# Designing a nanobody against serine acetyltransferase

The target is serine acetyltransferase from Coriobacteriia: MNECFKLYKAAHACTKGPKFVRPLAGVFRHLSQFLFACHIGSQAEIGDGCLFQHNGVGCVISEKAVIGKNCEFYQHVTVGTLRGGVPIIEDDVSIGANAVLLGNIVIHKGAKIGAGAVVLCDVPESATAVGVPARIIMTSEM

The starting nanobody, numbered sequentially along its chain, is: EVQLVESGGGLVQAGGSLRLSCVASGITVEGKPFAWYRQPPGNERDWVATITRWQTNYADSVKGRFTVSRDNAKNTLYLQMNSLEPEDTATYYCWDFRNSIWGQGTLVTVSS

Here is the predicted structure of the unmutated complex.
Amino acid sequence: MNECFKLYKAAHACTKGPKFVRPLAGVFRHLSQFLFACHIGSQAEIGDGCLFQHNGVGCVISEKAVIGKNCEFYQHVTVGTLRGGVPIIEDDVSIGANAVLLGNIVIHKGAKIGAGAVVLCDVPESATAVGVPARIIMTSEM
Amino acid sequence: EVQLVESGGGLVQAGGSLRLSCVASGITVEGKPFAWYRQPPGNERDWVATITRWQTNYADSVKGRFTVSRDNAKNTLYLQMNSLEPEDTATYYCWDFRNSIWGQGTLVTVSS
């Protein structure tokens, strides 16, 4: 179920190795694309405990992305570049299916991104972002 | 063992400047994501700034006044704080994004 993340970890480790090892990062990334239809940039910094539902099918995560611990990604999520910036995603963030997160924004700890949302602004801690373009809902319910 | 040690805090008058340092050991700072947080007295820890390989991000309350940077040769992160206000009074922490490790903090007090 989370085998795409294991391949990302292997690829990422290769980017930190000697020059002769670094091309292997591409091999692991392409293997994930072939096996799971999942593209996670090898240079992306992703914390432990992240879960990619359905082996990240349809996901595209920029190599410039920074993602914290224990995040959950549903299928078809895009984390991408806009105007030279990429999202920073803090710990414990949940990102619904088909969400698109772009640009120099911060998704703060515990935020929830609704399915299909297009997020172009910062999302406060524990807030929910929904819609196209996404709007912030400050939940007072648990 | 990975450790982060902050320094450079102190008492400063409103309008003044301070430069905080965060010296890392057991890891290198080059190309890795780090953040600065602060905890005002009696309040929760607030995000201040993040530095990654590619970009920097700032909380709205500090944009234009604070600048985060790193010196790879000294394995040190910096937070340059200008135009300080009493509301900036807090214990400032650096945080290793990848390993989820905090420093011990350095106290900044801004007097009126």

All structures and binding effects described here are predicted by computation, and none has been measured.

## 1. p.Asn57Tyr

The predicted grip of the p.Asn57Tyr variant on the target loosens sharply. In the parent sequence (the best design so far), Asn57 of CDR2 hydrogen-bonds to target Asn104 and rests against Ile88 and Val106. With tyrosine, the nanobody cannot be placed reliably, perhaps because the ring is too bulky for this spot. The change is dropped.

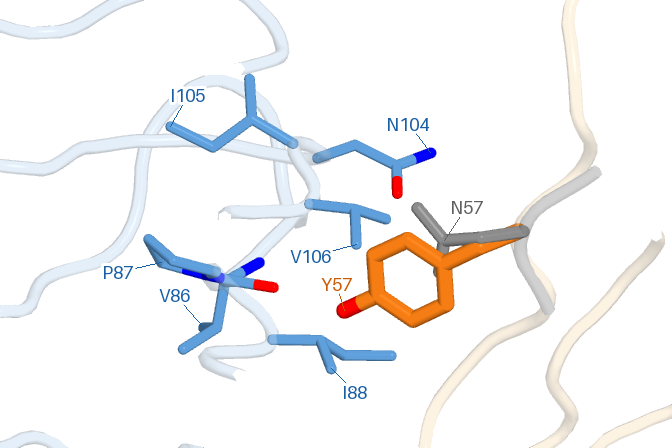
The p.Asn57Tyr change near target Ile88, Asn104 and Val106, with the old side chain gray, the new one orange and target residues blue. Dashes in these pictures mark polar contacts in a single prediction; only those that persist from model to model count as bonds in the text.

## 2. p.Arg98Glu

The p.Arg98Glu variant looks like a step backward in predicted binding. Arg98 in CDR3 forms a salt bridge with target Glu45 and a hydrogen bond to the Ile46 backbone. Glutamate gains a backbone hydrogen bond to target Lys69, but puts a negative charge beside Glu45, which probably repels it. Binder Pro33, Asn57 and Ser100 also lose their packing against target Glu45, Ile88 and Lys69, respectively. The parent sequence stands.

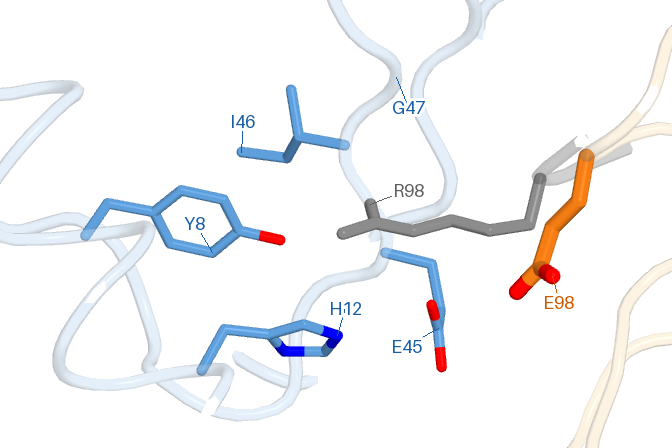
The p.Arg98Glu change beside target Glu45, Ile46 and Gly47.

## 3. p.Arg98Met

The expected effect of p.Arg98Met on affinity is beneficial. Methionine gives up arginine's salt bridge and hydrogen bond and instead lies against target Glu45 and Ile46. A flexible, neutral chain may cover this patch without the cost of stripping water from a charge. Binder Pro33 and Asn57 again lose contact with target Glu45 and Ile88, so those losses alone are unlikely to explain the glutamate result. This variant becomes the parent sequence.

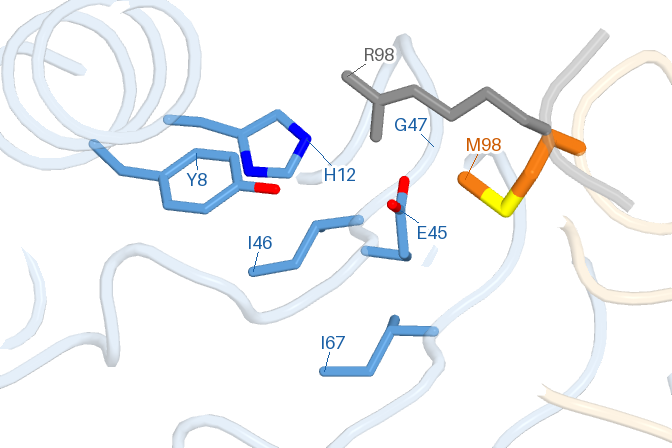
The p.Arg98Met change beside target Glu45, Ile46 and Ile67.

## 4. p.Gly31Asn

The p.Gly31Asn variant's engagement with the target is predicted to remain steady. Gly31 in CDR1 only grazes target Glu45, and asparagine finds no lasting partner. The position seems too peripheral for an added amide to matter, and glycine stays.

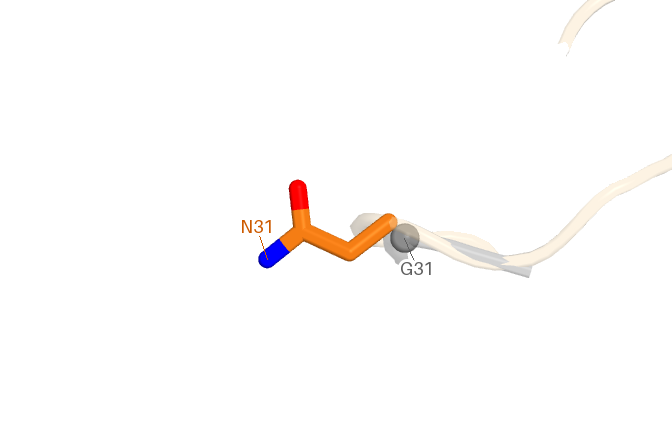
The p.Gly31Asn change, with no target residue near enough to be drawn.

## 5. p.Asn99Trp

The modelled complex between the target and the p.Asn99Trp variant is less tight than that of the parent sequence. At this CDR3 position, both residues merely brush target Lys69, so the large ring adds little packing. Elsewhere, binder Arg53 now approaches the similarly charged target Lys16. That repulsion, or exposed hydrophobic surface, may account for the loss. Asn99 is retained.

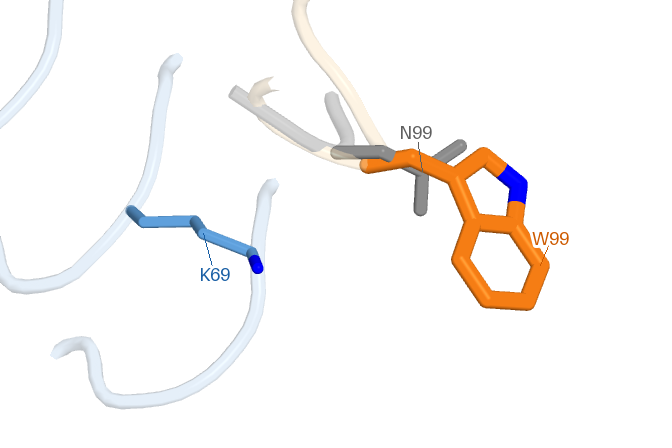
The p.Asn99Trp change next to target Lys69.

## 6. p.Ser100Ile

Relative to the parent sequence, p.Ser100Ile is predicted to bind far worse. Ser100 in CDR3 makes only light contact with target Lys69 and Asp91, yet the variant has no dependable binding arrangement. A branched hydrophobic group may suit these charged neighbours poorly or disturb the loop, though such faint contacts do not explain the size of the effect. Serine stays.

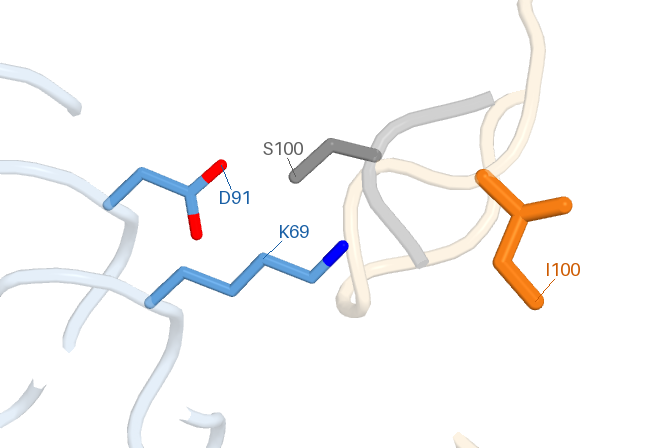
The p.Ser100Ile change near target Lys69 and Asp91.

## 7. p.Trp54Glu

The computed grip of the p.Trp54Glu variant neither tightens nor loosens appreciably. Trp54 in CDR2 leans on target Lys64, and glutamate does the same, suggesting that the aromatic ring is dispensable. Binder Arg53 gains hydrogen bonds to the backbones of target Gln43 and Glu63, with no net benefit. The change is not carried forward.

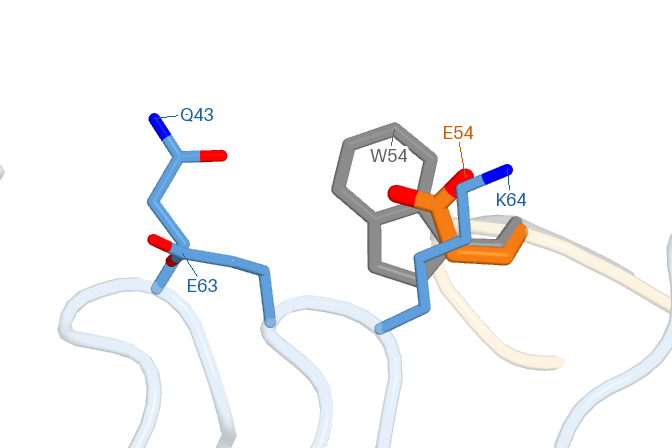
The p.Trp54Glu change with target Gln43, Glu63 and Lys64.

## 8. p.Arg53Ser

Honestly, the p.Arg53Ser variant looks like a wash in the predictions. In the current parent sequence, Arg53 of CDR2 has no stable contact with the target, and serine makes none either. There is apparently little to lose or gain by removing this charge, and arginine remains.

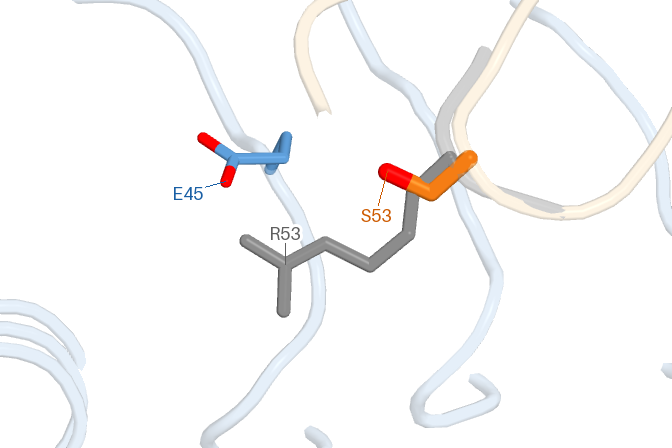
The p.Arg53Ser change with target Glu45.

## 9. p.Thr52Ser

No real effect on affinity is expected from p.Thr52Ser. Thr52 in CDR2 sits against target Val66 and Ile88, whereas serine, lacking the methyl group, hardly reaches them. Binder Arg53 also comes close to target Lys16. As that approach is tolerated here, it is a doubtful sole explanation for the p.Asn99Trp result. Threonine is kept.

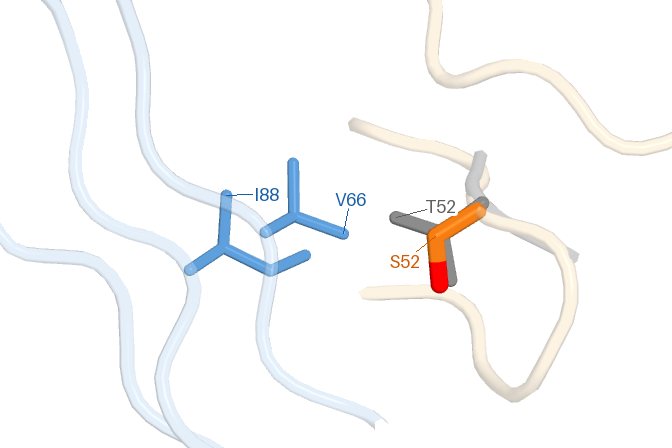
The p.Thr52Ser change facing target Val66 and Ile88.

## 10. p.Phe97Ile

The p.Phe97Ile variant's modelled engagement with the target remains about steady. Phe97 in CDR3 spans target Val66, Gly68, Ile88 and Glu90, while isoleucine only skims Val66 and Asp91. Binder Gln55 also loses its packing against target Ile88. The ring's broad contact thus seems to contribute less than its extent suggests. The parent sequence is unchanged.

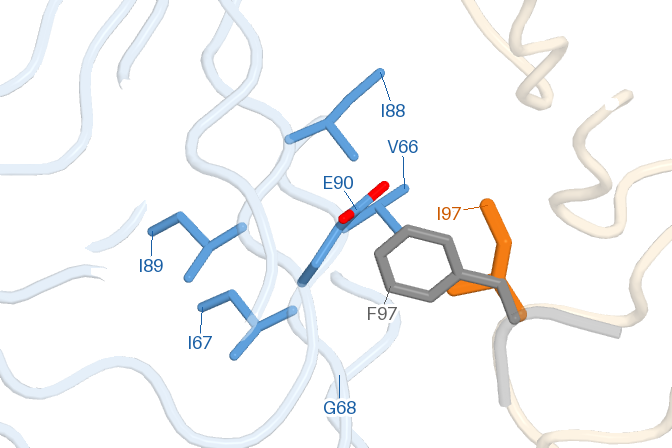
The p.Phe97Ile change among target Val66, Gly68, Ile88 and Glu90.

## 11. p.Gln55Asn

The complex between the target and the p.Gln55Asn variant is predicted to be far weaker than that of the parent sequence. Gln55 in CDR2 hydrogen-bonds to target Asn104 and the Val86 backbone, while nestling against Val86 and Ile88. With asparagine, no trustworthy placement emerges. The amide is the same but the chain is one methylene shorter, so reach is probably what matters. Glutamine stays.

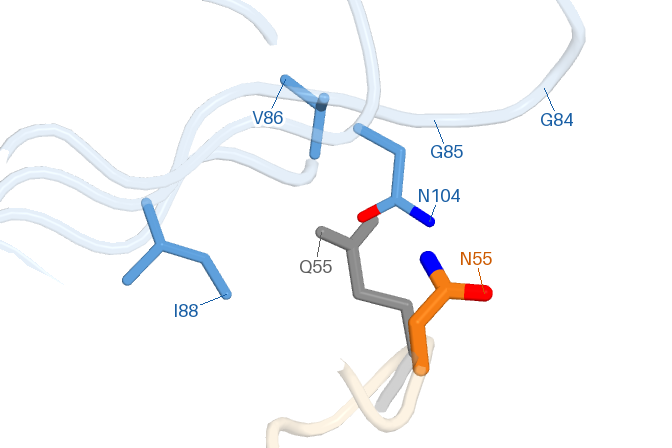
The p.Gln55Asn variant laid onto the parent sequence's pose, near target Val86, Ile88 and Asn104.

## 12. p.Trp54Lys

Relative to the parent sequence, p.Trp54Lys is expected to bind much worse. Tryptophan rests on target Lys64, whereas the lysine variant settles into no convincing orientation. Since glutamate is tolerated at this CDR2 position, repulsion between two positive charges is a more plausible cause than loss of the ring. The change is discarded.

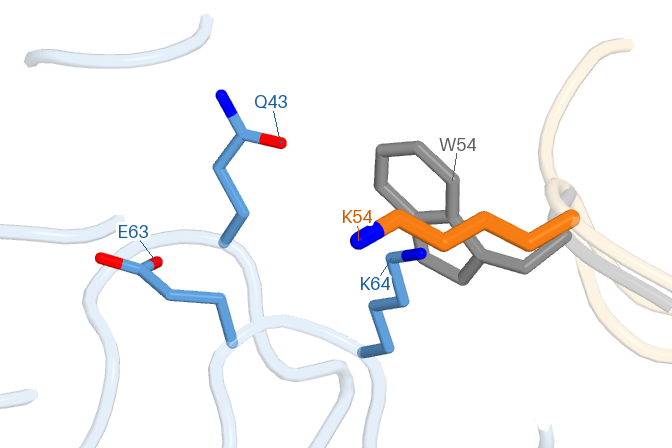
The p.Trp54Lys variant laid onto the parent sequence's pose, near target Gln43, Glu63 and Lys64.

## 13. p.Phe97Leu

The predicted grip of the p.Phe97Leu variant tightens. Leucine keeps phenylalanine's packing against target Val66 but gives up that against Gly68, Ile88 and Glu90, so the contacts alone do not explain the gain. It branches farther from the backbone than isoleucine and is smaller than phenylalanine, which may let it meet Val66 more comfortably than either. This variant becomes the parent sequence, with Met98 still in place.

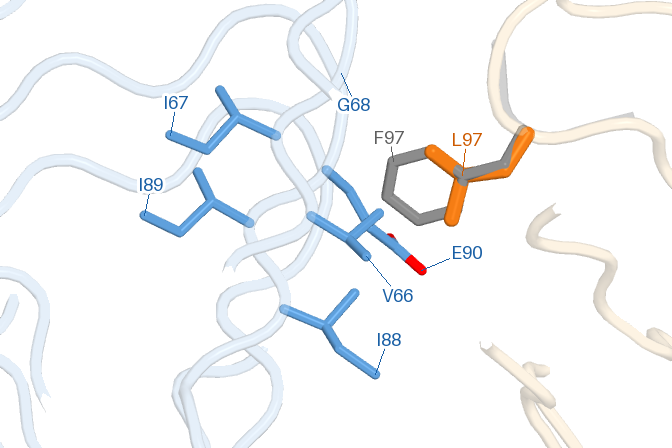
The p.Phe97Leu change among target Val66, Gly68, Ile88 and Glu90.

## 14. p.Asn57Leu

The p.Asn57Leu variant looks like a wash for predicted affinity. Asn57 hydrogen-bonds to target Asn104 and touches Val106; leucine instead lies across Ile88, Asn104, Ile105 and Val106. Binder Trp95 gains contact with target Glu90, while binder Gln55 loses its hydrogen bond to Asn104. Added packing appears to offset the lost polar bonds, and tolerance of leucine fits the idea that tyrosine is too large. Asparagine remains.

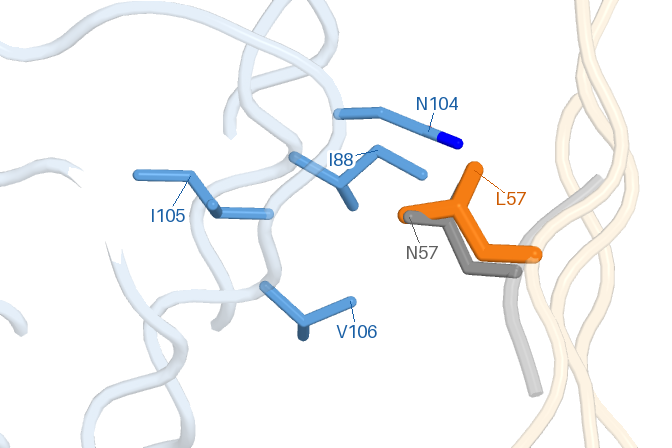
The p.Asn57Leu change with target Ile88, Asn104, Ile105 and Val106.

## 15. p.Leu97Thr

The computed effect of p.Leu97Thr on affinity is detrimental. Leucine's packing against target Val66 gives way to glancing contacts with Val66 and Asp91. Isoleucine makes similarly faint contacts, and both residues branch at the beta carbon, a shape that may fit less well than leucine's. Threonine is also smaller and more polar, offering valine less hydrophobic surface. Leu97 is retained.

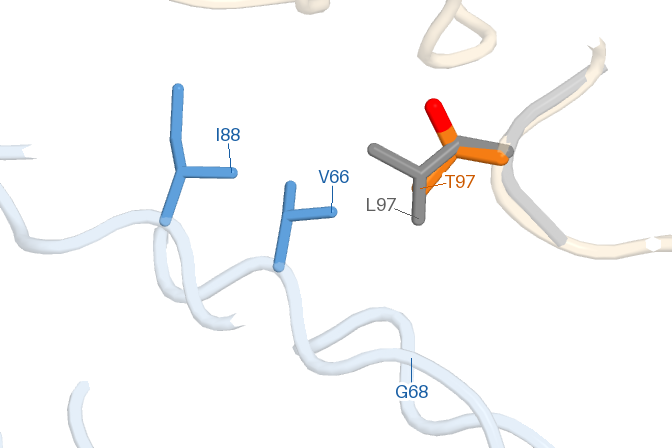
The p.Leu97Thr change near target Val66, Gly68 and Ile88.

## What this target wants from a binder

The best design overall carries p.Phe97Leu and p.Arg98Met: EVQLVESGGGLVQAGGSLRLSCVASGITVEGKPFAWYRQPPGNERDWVATITRWQTNYADSVKGRFTVSRDNAKNTLYLQMNSLEPEDTATYYCWDLMNSIWGQGTLVTVSS

It is predicted to bind far better than the starting nanobody, with moderate confidence in the modelled interface.

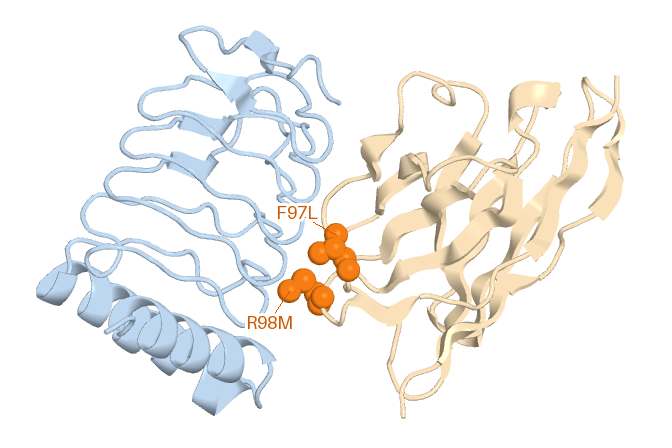
The whole final complex, with the target pale blue, the binder pale orange and the side chains that differ from the start as orange spheres.

The predictions favor a binder that covers the target's hydrophobic loop residues and hydrogen-bonds around them. Binder Pro33, Thr50 and Thr52 together cover target Val66 and Ile88. In the framework, Trp47 lies against target Val106 and His108, and Tyr37 hydrogen-bonds to Glu90. Of these binder positions only 52 is tested, so the importance of the others is inferred from contacts.

In CDR3, the predictions favor leucine at 97 against target Val66 and neutral, flexible methionine at 98 against Glu45 and Ile46. Small polar residues suit the next positions: in the final model, the backbone hydrogen bond from Asn99 goes to target Lys69, and Ser100 touches Lys69 and hydrogen-bonds to Asp91. In CDR2, the preference is for glutamine's reach at 55, a medium-sized residue at 57, and tryptophan or glutamate at 54. Positions 31, 52 and 53 tolerate the changes tried.

The predictions disfavor like charges facing target Glu45 or Lys64, large aromatic rings at binder positions 57 and 99, threonine at 97, isoleucine at 100, and a shorter amide at 55.